# A minibinder for a SecDF P1 head subdomain protein

The target is a SecDF P1 head subdomain domain-containing protein from Bacteroidales.

Target sequence: MKTIYLILSICCTLLANGANKQDANGWYFITDSRTNAFDPSPIVTVADFEMLRIDSLLNTENTMTYVLTGKVKAGKIKTWADATEKATGKQIGFLYNGKIITAPQVNMKIENGNFLISSPELIEDREKILTIFEQLKKEMK

Starting binder: MSEAERRAEELKKTLREEGVDIKDVKVEEKKDGPIVYVYPKDVSQYFKIVDLAREFGFKRVIVQPDGPQ

A model of the two together, with the target as the first chain:
């Protein structure tokens, strides 16, 4: 009887290792806009962020809106510019905990390393924006 | 000192009186109105910061714990 429980314990360990694999939080090329499929080679990860802030704006309807505004590290500015040039007319997506949470269209090369993270689900949800911000800040080096 | 800068100084004093650990408060004048920048030590009191900034008449509030960059 006790031998059977030892075997099951080993199997559970192996399953846990396989279940934790996921891509890093960061920006990725979108390959299918219908499904948010993405190229798993990241453009930049959260570890490449130099700055992250919360921008709040009272809109013309008297509703507070929220976005995350960030900038990549100086050593990644060229990487960001090259990627946004390549993606012009296409989408890039921000991956957060295994899900693309925003996938804006890139309209031009971005040479200053700046980005925004915003979506309909986030724009009026101050609690969710703060939760995301705090997690990303912990991942920034 | 501009009227927005005066309000920002009052906001800074009020935030500190309310126990918010802030490094600084700055104003940037823009064509479509002032932007207030609040530099707290962290964002644990983010809601209080934004709500007080609104009470001082700011429509555009930036909360940045890492400093001005």
């Amino acid at each position: 009887m006790k031998t059977i429980y030892l075997i099951l314990s080993i199997c559970c360990t192996l399953l846990a290792n396989g279940a934790n694999k996921q891509d890093a939080n960061g920006w990725y090329f979108i390959t299918d806009s219908r499904t948010n499929a993405f190229d798993p080679s990241p453009i930049v990860t959260v570890a490449d962020f130099e700055m992250l802030r919360i921008d709040s704006l009272l809109n013309t309807e008297n509703t507070m809106t929220y976005v995350l505004t960030g900038k990549v590290k100086a050593g990644k500015i060229k990487t960001w510019a090259d990627a946004t040039e390549k993606a012009t007319g296409k989408q890039i997506g921000f991956l957060y905990n295994g899900k693309i949470i925003t996938a804006p269209q890139v309209n031009m090369k971005i040479e200053n390393g700046n980005f925004l993270i915003s979506s309909p689900e986030l724009i009026e949800d101050r609690e969710k924006i703060l939760t995301i911000f705090e997690q990303l800040k912990k991942e920034m080096k | 000192m501009s009227e927005a800068e005066r309000r920002a100084e009052e906001l800074k004093k009020t935030l500190r009186e309310e126990g918010v650990d802030i490094k600084d408060v700055k104003v940037e004048e823009k064509k479509d109105g002032p932007i207030v920048y609040v530099y707290p030590k962290d964002v644990s009191q983010y809601f209080k910061i934004v709500d007080l900034a609104r009470e001082f008449g700011f429509k555009r509030v930036i909360v940045q714990p890492d400093g001005p960059q």

Every structure and outcome here is a computed prediction, not a laboratory measurement.

## Binder helix 2 and the paired strands

Trial 1. Is the Tyr46Ile + Lys59Leu variant predicted to outperform the starting binder?

Result: No, it underperforms, and the starting binder remains the incumbent. In helix 2, binder Ile46 still touches target Ile54 and Leu130 but gives up tyrosine's contact with Tyr66 and hydrogen bond to Ser56. Binder loop residue 59 keeps its backbone bond to target Leu58. Neither substitution can be blamed alone.

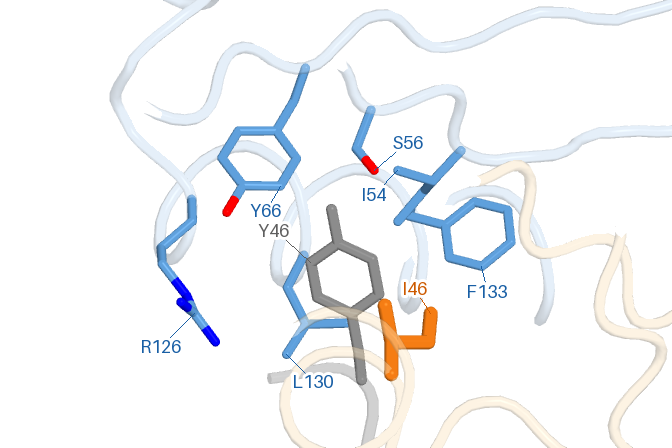
Tyr46Ile, with the old side chain gray, the new one orange and target residues, including Ile54, Ser56, Tyr66 and Leu130, blue. Here and below, any dashes link polar atoms that lie close in one sampled model; the text counts only contacts that most of the models share.

Trial 2. True or false: the Val63Pro variant and the incumbent are predicted to bind about equally?

Result: False; modelled binding is far worse. In strand 3, binder Val63 forms a backbone hydrogen bond with target Ile54, which proline only grazes. Proline lacks an amide hydrogen, so it probably disrupts the strand pairing.

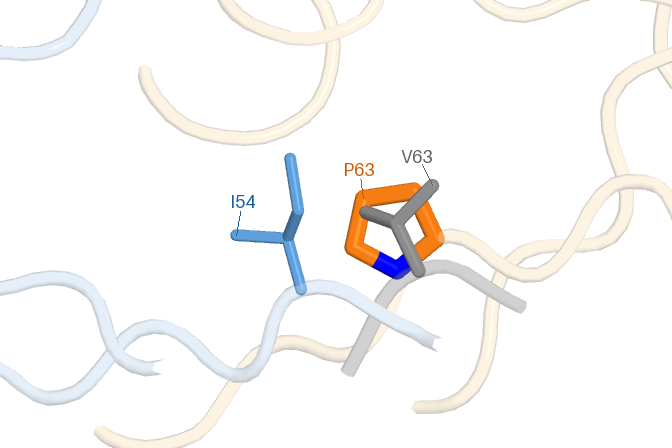
Val63Pro beside target Ile54.

Trial 3. Is Asp51Met a help, a hindrance or neither for predicted binding?

Result: A large hindrance. Binder Asp51, in helix 2, forms a salt bridge with target Arg126, whereas uncharged methionine finds no lasting partner. New contacts elsewhere apparently cannot replace the charge pair.

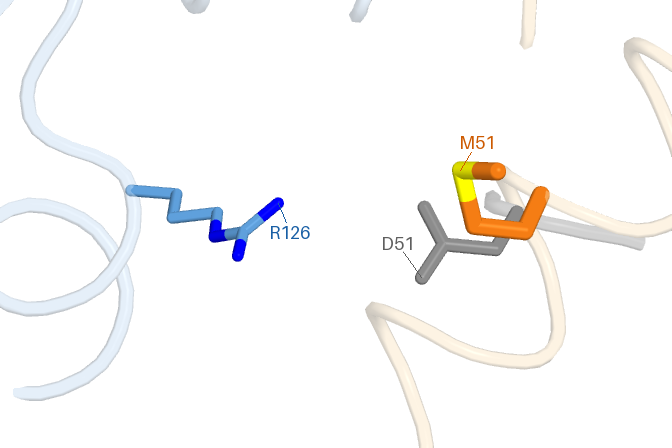
Asp51Met beside target Arg126.

Trial 4. Is Lys59Arg worth making?

Result: Not for binding; no change is expected, and the incumbent stays. Arginine keeps the binder loop's contacts with target Leu58 and adds a hydrogen bond to that residue's backbone, without evident benefit.

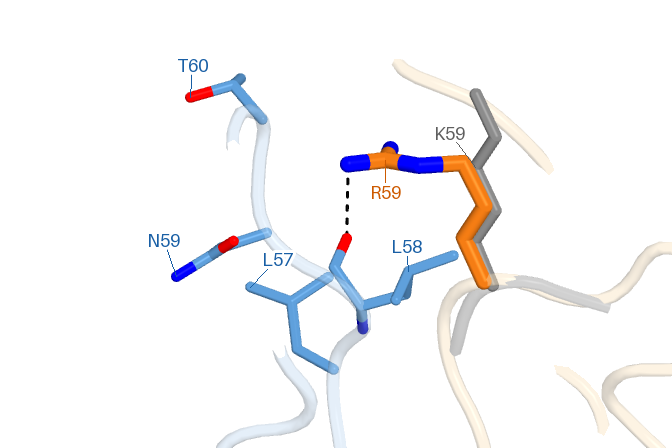
Lys59Arg near target Leu57, Leu58, Asn59 and Thr60.

Trial 5. Does predicted binding survive Arg60Ile + Val61Leu intact?

Result: No, it weakens greatly. In binder strand 3, residue 60 still lies against target Leu57, and residue 61 keeps its backbone bond to target Ser56. The contacts do not explain the drop, and neither substitution is isolated.

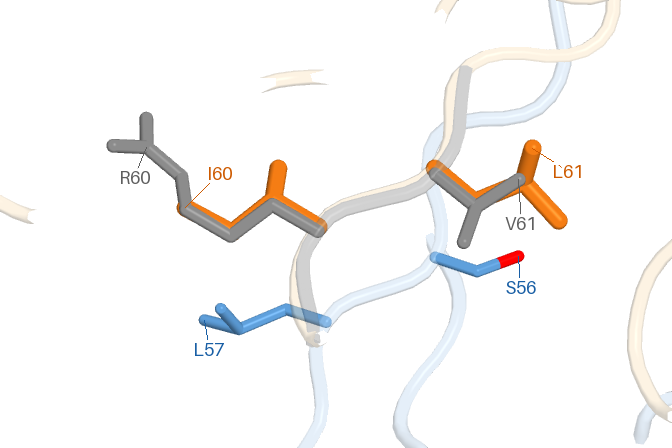
Arg60Ile + Val61Leu opposite target Ser56 and Leu57.

## The patch around target Leu130

Trial 6. Is the Val43Trp variant predicted to outperform the incumbent?

Result: No, it underperforms by a wide margin. Binder loop residue Val43 nestles against target Leu130, Phe133 and Glu134. Tryptophan trades Glu134 for target Ile54, while binder Val63 loses its backbone bond to that same residue. The bulky ring probably pries the paired strands apart.

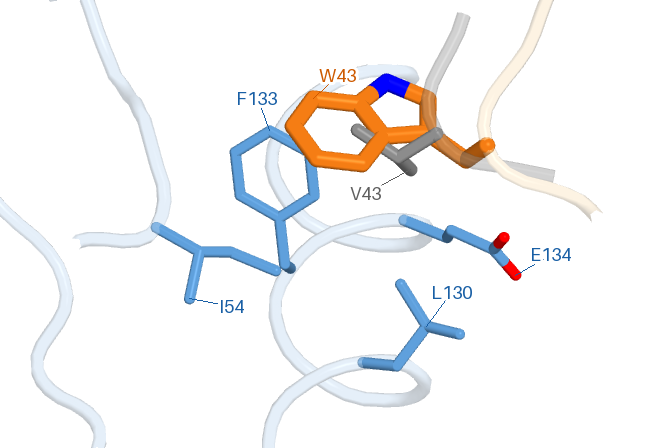
Val43Trp among target Ile54, Leu130, Phe133 and Glu134.

Trial 7. True or false: the Phe47Glu variant and the incumbent are predicted to bind about equally?

Result: True, and the incumbent stays. Binder Phe47, in helix 2, covers target Arg126, Glu127 and Leu130. Glutamate reaches only Arg126, forming a salt bridge as binder Asp51 loses its own. Binder Tyr46 also gains contact with that arginine, so gains and losses may cancel.

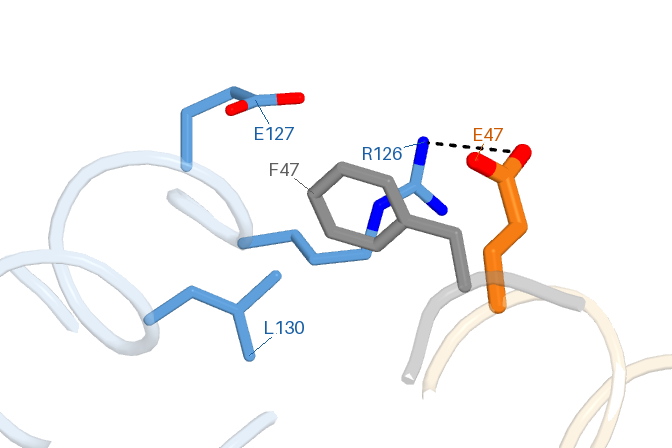
Phe47Glu beside target Arg126, Glu127 and Leu130.

Trial 8. Is Tyr46Leu a help, a hindrance or neither for predicted binding?

Result: A help, and this variant becomes the incumbent. Binder Leu46 keeps target Ile54 and Leu130 while releasing Ser56 and Tyr66, and binder Val50 now meets that tyrosine. Isoleucine kept the same partners in trial 1, so leucine's shape may fit better, though Lys59Leu clouds that comparison.

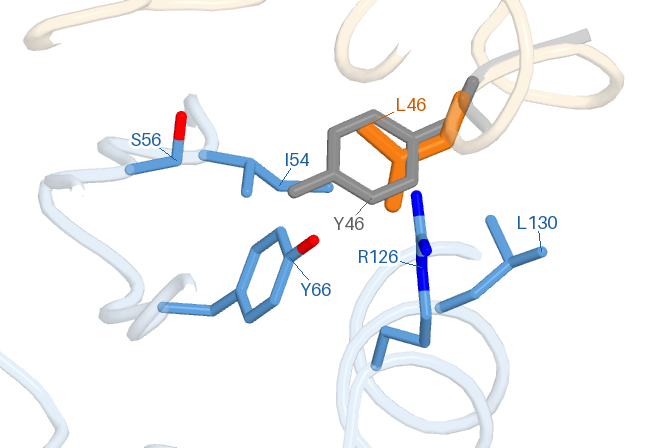
Tyr46Leu among target Ile54, Ser56, Tyr66, Arg126 and Leu130.

Trial 9. With binder Leu46 in place, is Phe47Glu worth making?

Result: Probably not; binding is predicted to fall. Glutamate again exchanges contact with target Glu127 and Leu130 for a salt bridge to Arg126, but now binder Val50 also loses target Tyr66. The phenyl ring seems to matter more once its neighbor is no longer tyrosine, so a neutral substitution need not stay neutral.

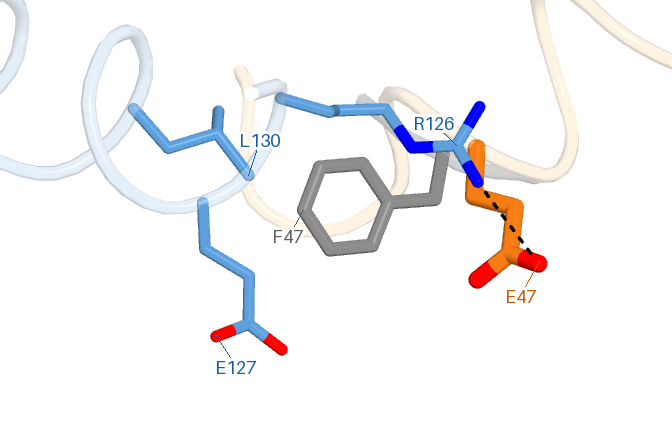
Phe47Glu facing target Arg126, Glu127 and Leu130.

## Binder helix 2 and its neighbors

Trial 10. Does predicted binding survive Val50Tyr + Val61Gln intact?

Result: No, it weakens sharply, and the binder cannot be placed reliably on the target. In the incumbent, helix 2 residue Val50 touches target Met64 and Tyr66, and binder Val61 bonds through its backbone to target Ser56. Larger, more polar side chains may not fit, but either substitution could be responsible.

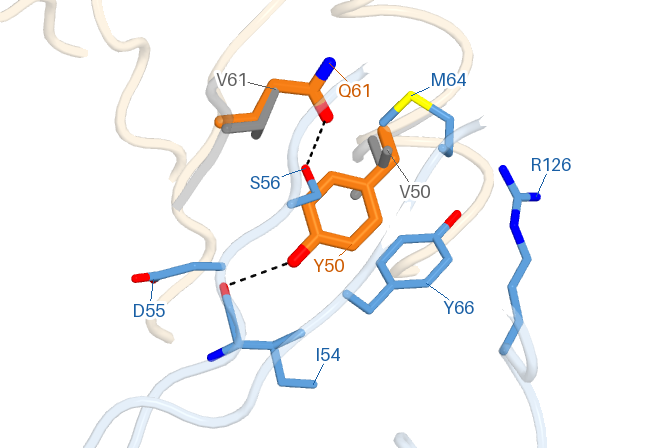
Val50Tyr + Val61Gln with target residues including Ser56, Met64 and Tyr66.

Trial 11. Is the Tyr37Phe + Arg54Lys variant predicted to outperform the incumbent?

Result: Yes, it outperforms, and both substitutions carry forward. Binder residue 37, in strand 2, only brushes target Arg53 with either ring. In helix 2, binder Lys54 keeps target Leu58, leaves Met64 and hydrogen-bonds to the backbone of Asn62. The contacts point toward lysine, but this trial cannot apportion credit.

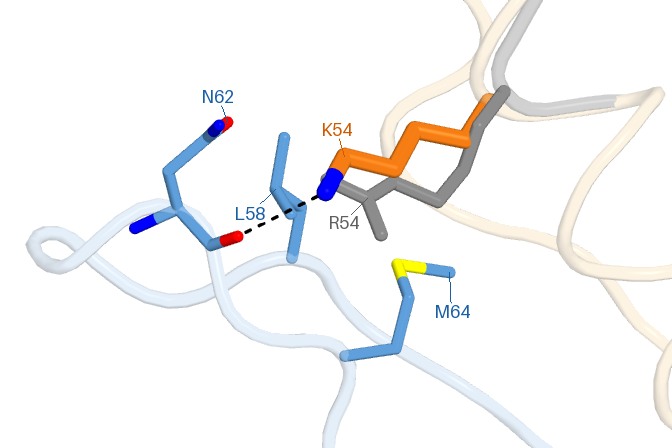
Arg54Lys near target Leu58, Asn62 and Met64.

Trial 12. True or false: the Phe47Tyr + Pro65Thr variant and the incumbent are predicted to bind about equally?

Result: False; modelled binding is worse. Binder Tyr47 gains hydrogen bonds to target Glu127 but loses Leu130, while binder loop residue 65 still touches target Phe133. Lost hydrophobic contact or a looser loop could each be the cost.

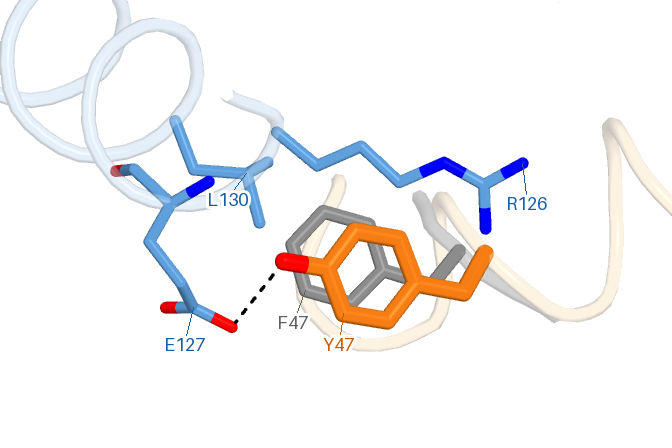
Phe47Tyr beside target Arg126, Glu127 and Leu130.

Trial 13. Is Phe47Gln a help, a hindrance or neither for predicted binding?

Result: A large hindrance. Glutamine hydrogen-bonds to target Arg126 but leaves Glu127 and Leu130, and binder Val50 loses target Tyr66. It plausibly suffers from giving up the ring without the partial compensation of glutamate's charge.

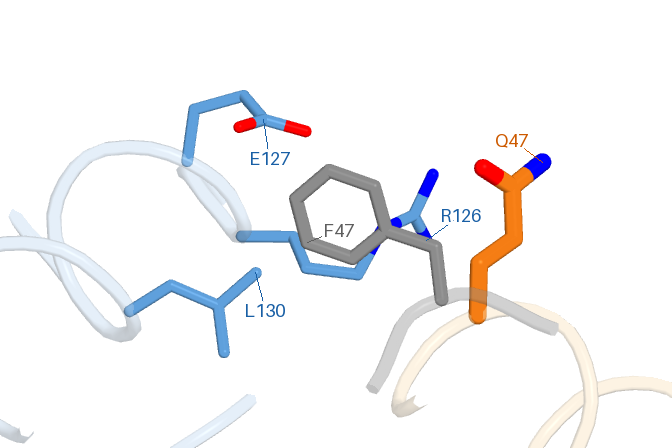
Phe47Gln beside target Arg126, Glu127 and Leu130.

## The target strands from Arg53 to Tyr66

Trial 14. Is Gln64Asp worth making?

Result: Probably, yes. A gain in binding is predicted, and this variant becomes the incumbent. In strand 3, binder Asp64 leaves target Met51 but stays against Arg53, whose positive charge may favor it, although no salt bridge appears. Binder Leu46 and Phe47 both gain target Tyr66, and the latter also reaches target Ile129.

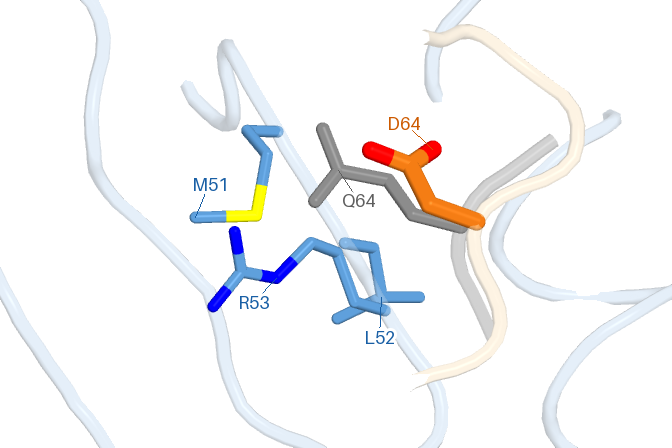
Gln64Asp near target Met51, Leu52 and Arg53.

Trial 15. Does predicted binding survive Lys54Leu intact?

Result: No, it weakens. In this incumbent, binder Lys54 touches target Leu58, Asn62 and Met64 and hydrogen-bonds to the asparagine's backbone. Shorter, nonpolar leucine loses Asn62 entirely, and binder Leu46 and Phe47 slip off target Tyr66. Lysine may help seat the whole helix.

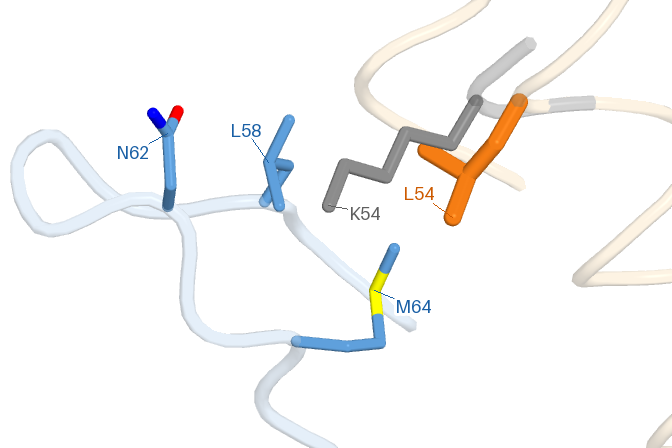
Lys54Leu near target Leu58, Asn62 and Met64.

Trial 16. Is the Lys54Arg variant predicted to outperform the incumbent?

Result: No, it underperforms, which supports a role for lysine in trial 11. Arginine keeps the hydrogen bond to the backbone of target Asn62, so that bond alone is not enough. As with leucine, the snug fit against Asn62 disappears and binder Leu46 loses target Tyr66, suggesting that shape matters.

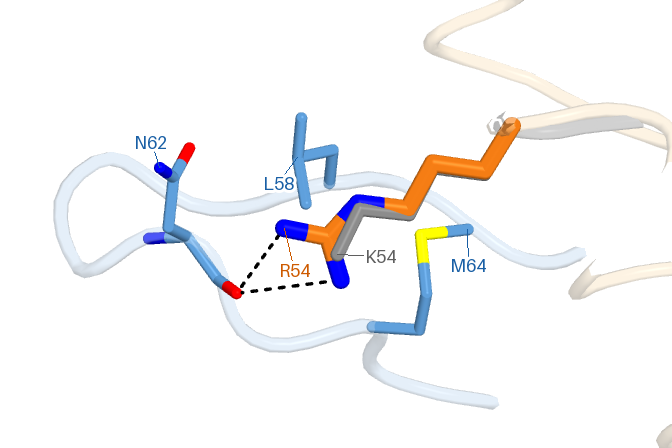
Lys54Arg near target Leu58, Asn62 and Met64.

Trial 17. True or false: the Phe47Ser + Arg60Met variant and the incumbent are predicted to bind about equally?

Result: False; weaker binding is expected. Binder Phe47 spans target Tyr66, Arg126, Glu127, Ile129 and Leu130, while little serine reaches only Arg126. Binder Met60 keeps target Leu57 but loses the salt bridge that arginine now makes with target Asp55. Either loss could contribute.

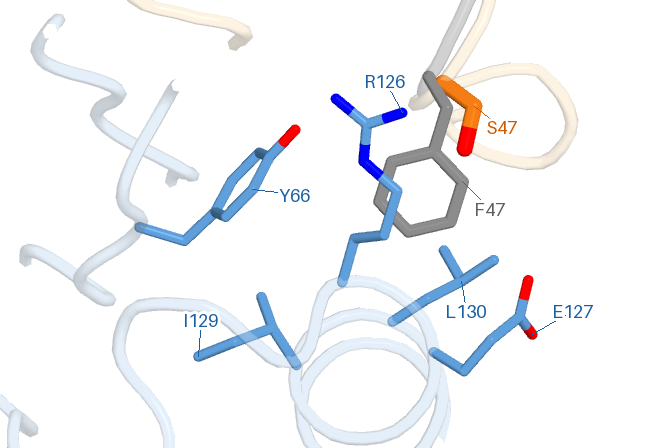
Phe47Ser among target Tyr66, Arg126, Glu127, Ile129 and Leu130.

Trial 18. Is Asp64Asn a help, a hindrance or neither for predicted binding?

Result: A hindrance. Asparagine still rests against target Arg53, but binder Leu46 loses target Tyr66 and binder Val50 loses target Ser56. Since aspartate beats both glutamine and the similarly sized asparagine, negative charge is its likely advantage.

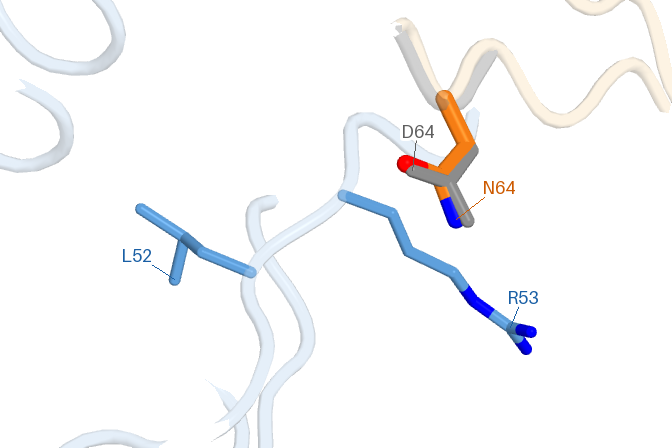
Asp64Asn near target Leu52 and Arg53.

## The whole interface

The best design, from trial 14, carries Tyr37Phe + Tyr46Leu + Arg54Lys + Gln64Asp. It is predicted to bind far better than the starting binder, and its interface is modelled with confidence.

Final binder: MSEAERRAEELKKTLREEGVDIKDVKVEEKKDGPIVFVYPKDVSQLFKIVDLAKEFGFKRVIVDPDGPQ

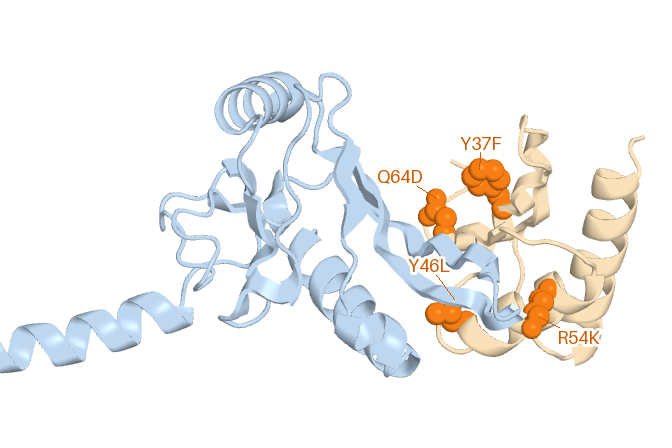
The final complex, with the target pale blue, the binder pale orange and side chains that differ from the start as orange spheres.

The predictions favor a binder whose backbone at residues 59, 61 and 63 pairs with target Leu58, Ser56 and Ile54. Beside this pairing they favor well-fitted hydrophobic side chains: compact Val43 and medium-sized Leu46 against target Ile54 and Leu130, Val50 against target Met64 and Tyr66, and a phenyl ring at 47 reaching from target Tyr66 to Leu130.

Around that core they favor charged binder residues: Asp51 for target Arg126, Asp64 near target Arg53, and Lys54 against target Asn62. Binder Arg60 and Asp66 form salt bridges with target Asp55 and Lys137, though neither is tested alone.

The predictions disfavor proline at binder position 63, tryptophan at 43, removing the negative charge at 51 or 64, leucine or arginine at 54, and polar replacements at 47 once Leu46 is present. Both variants that enlarge binder Val61 also fare very poorly, although each carries a second substitution.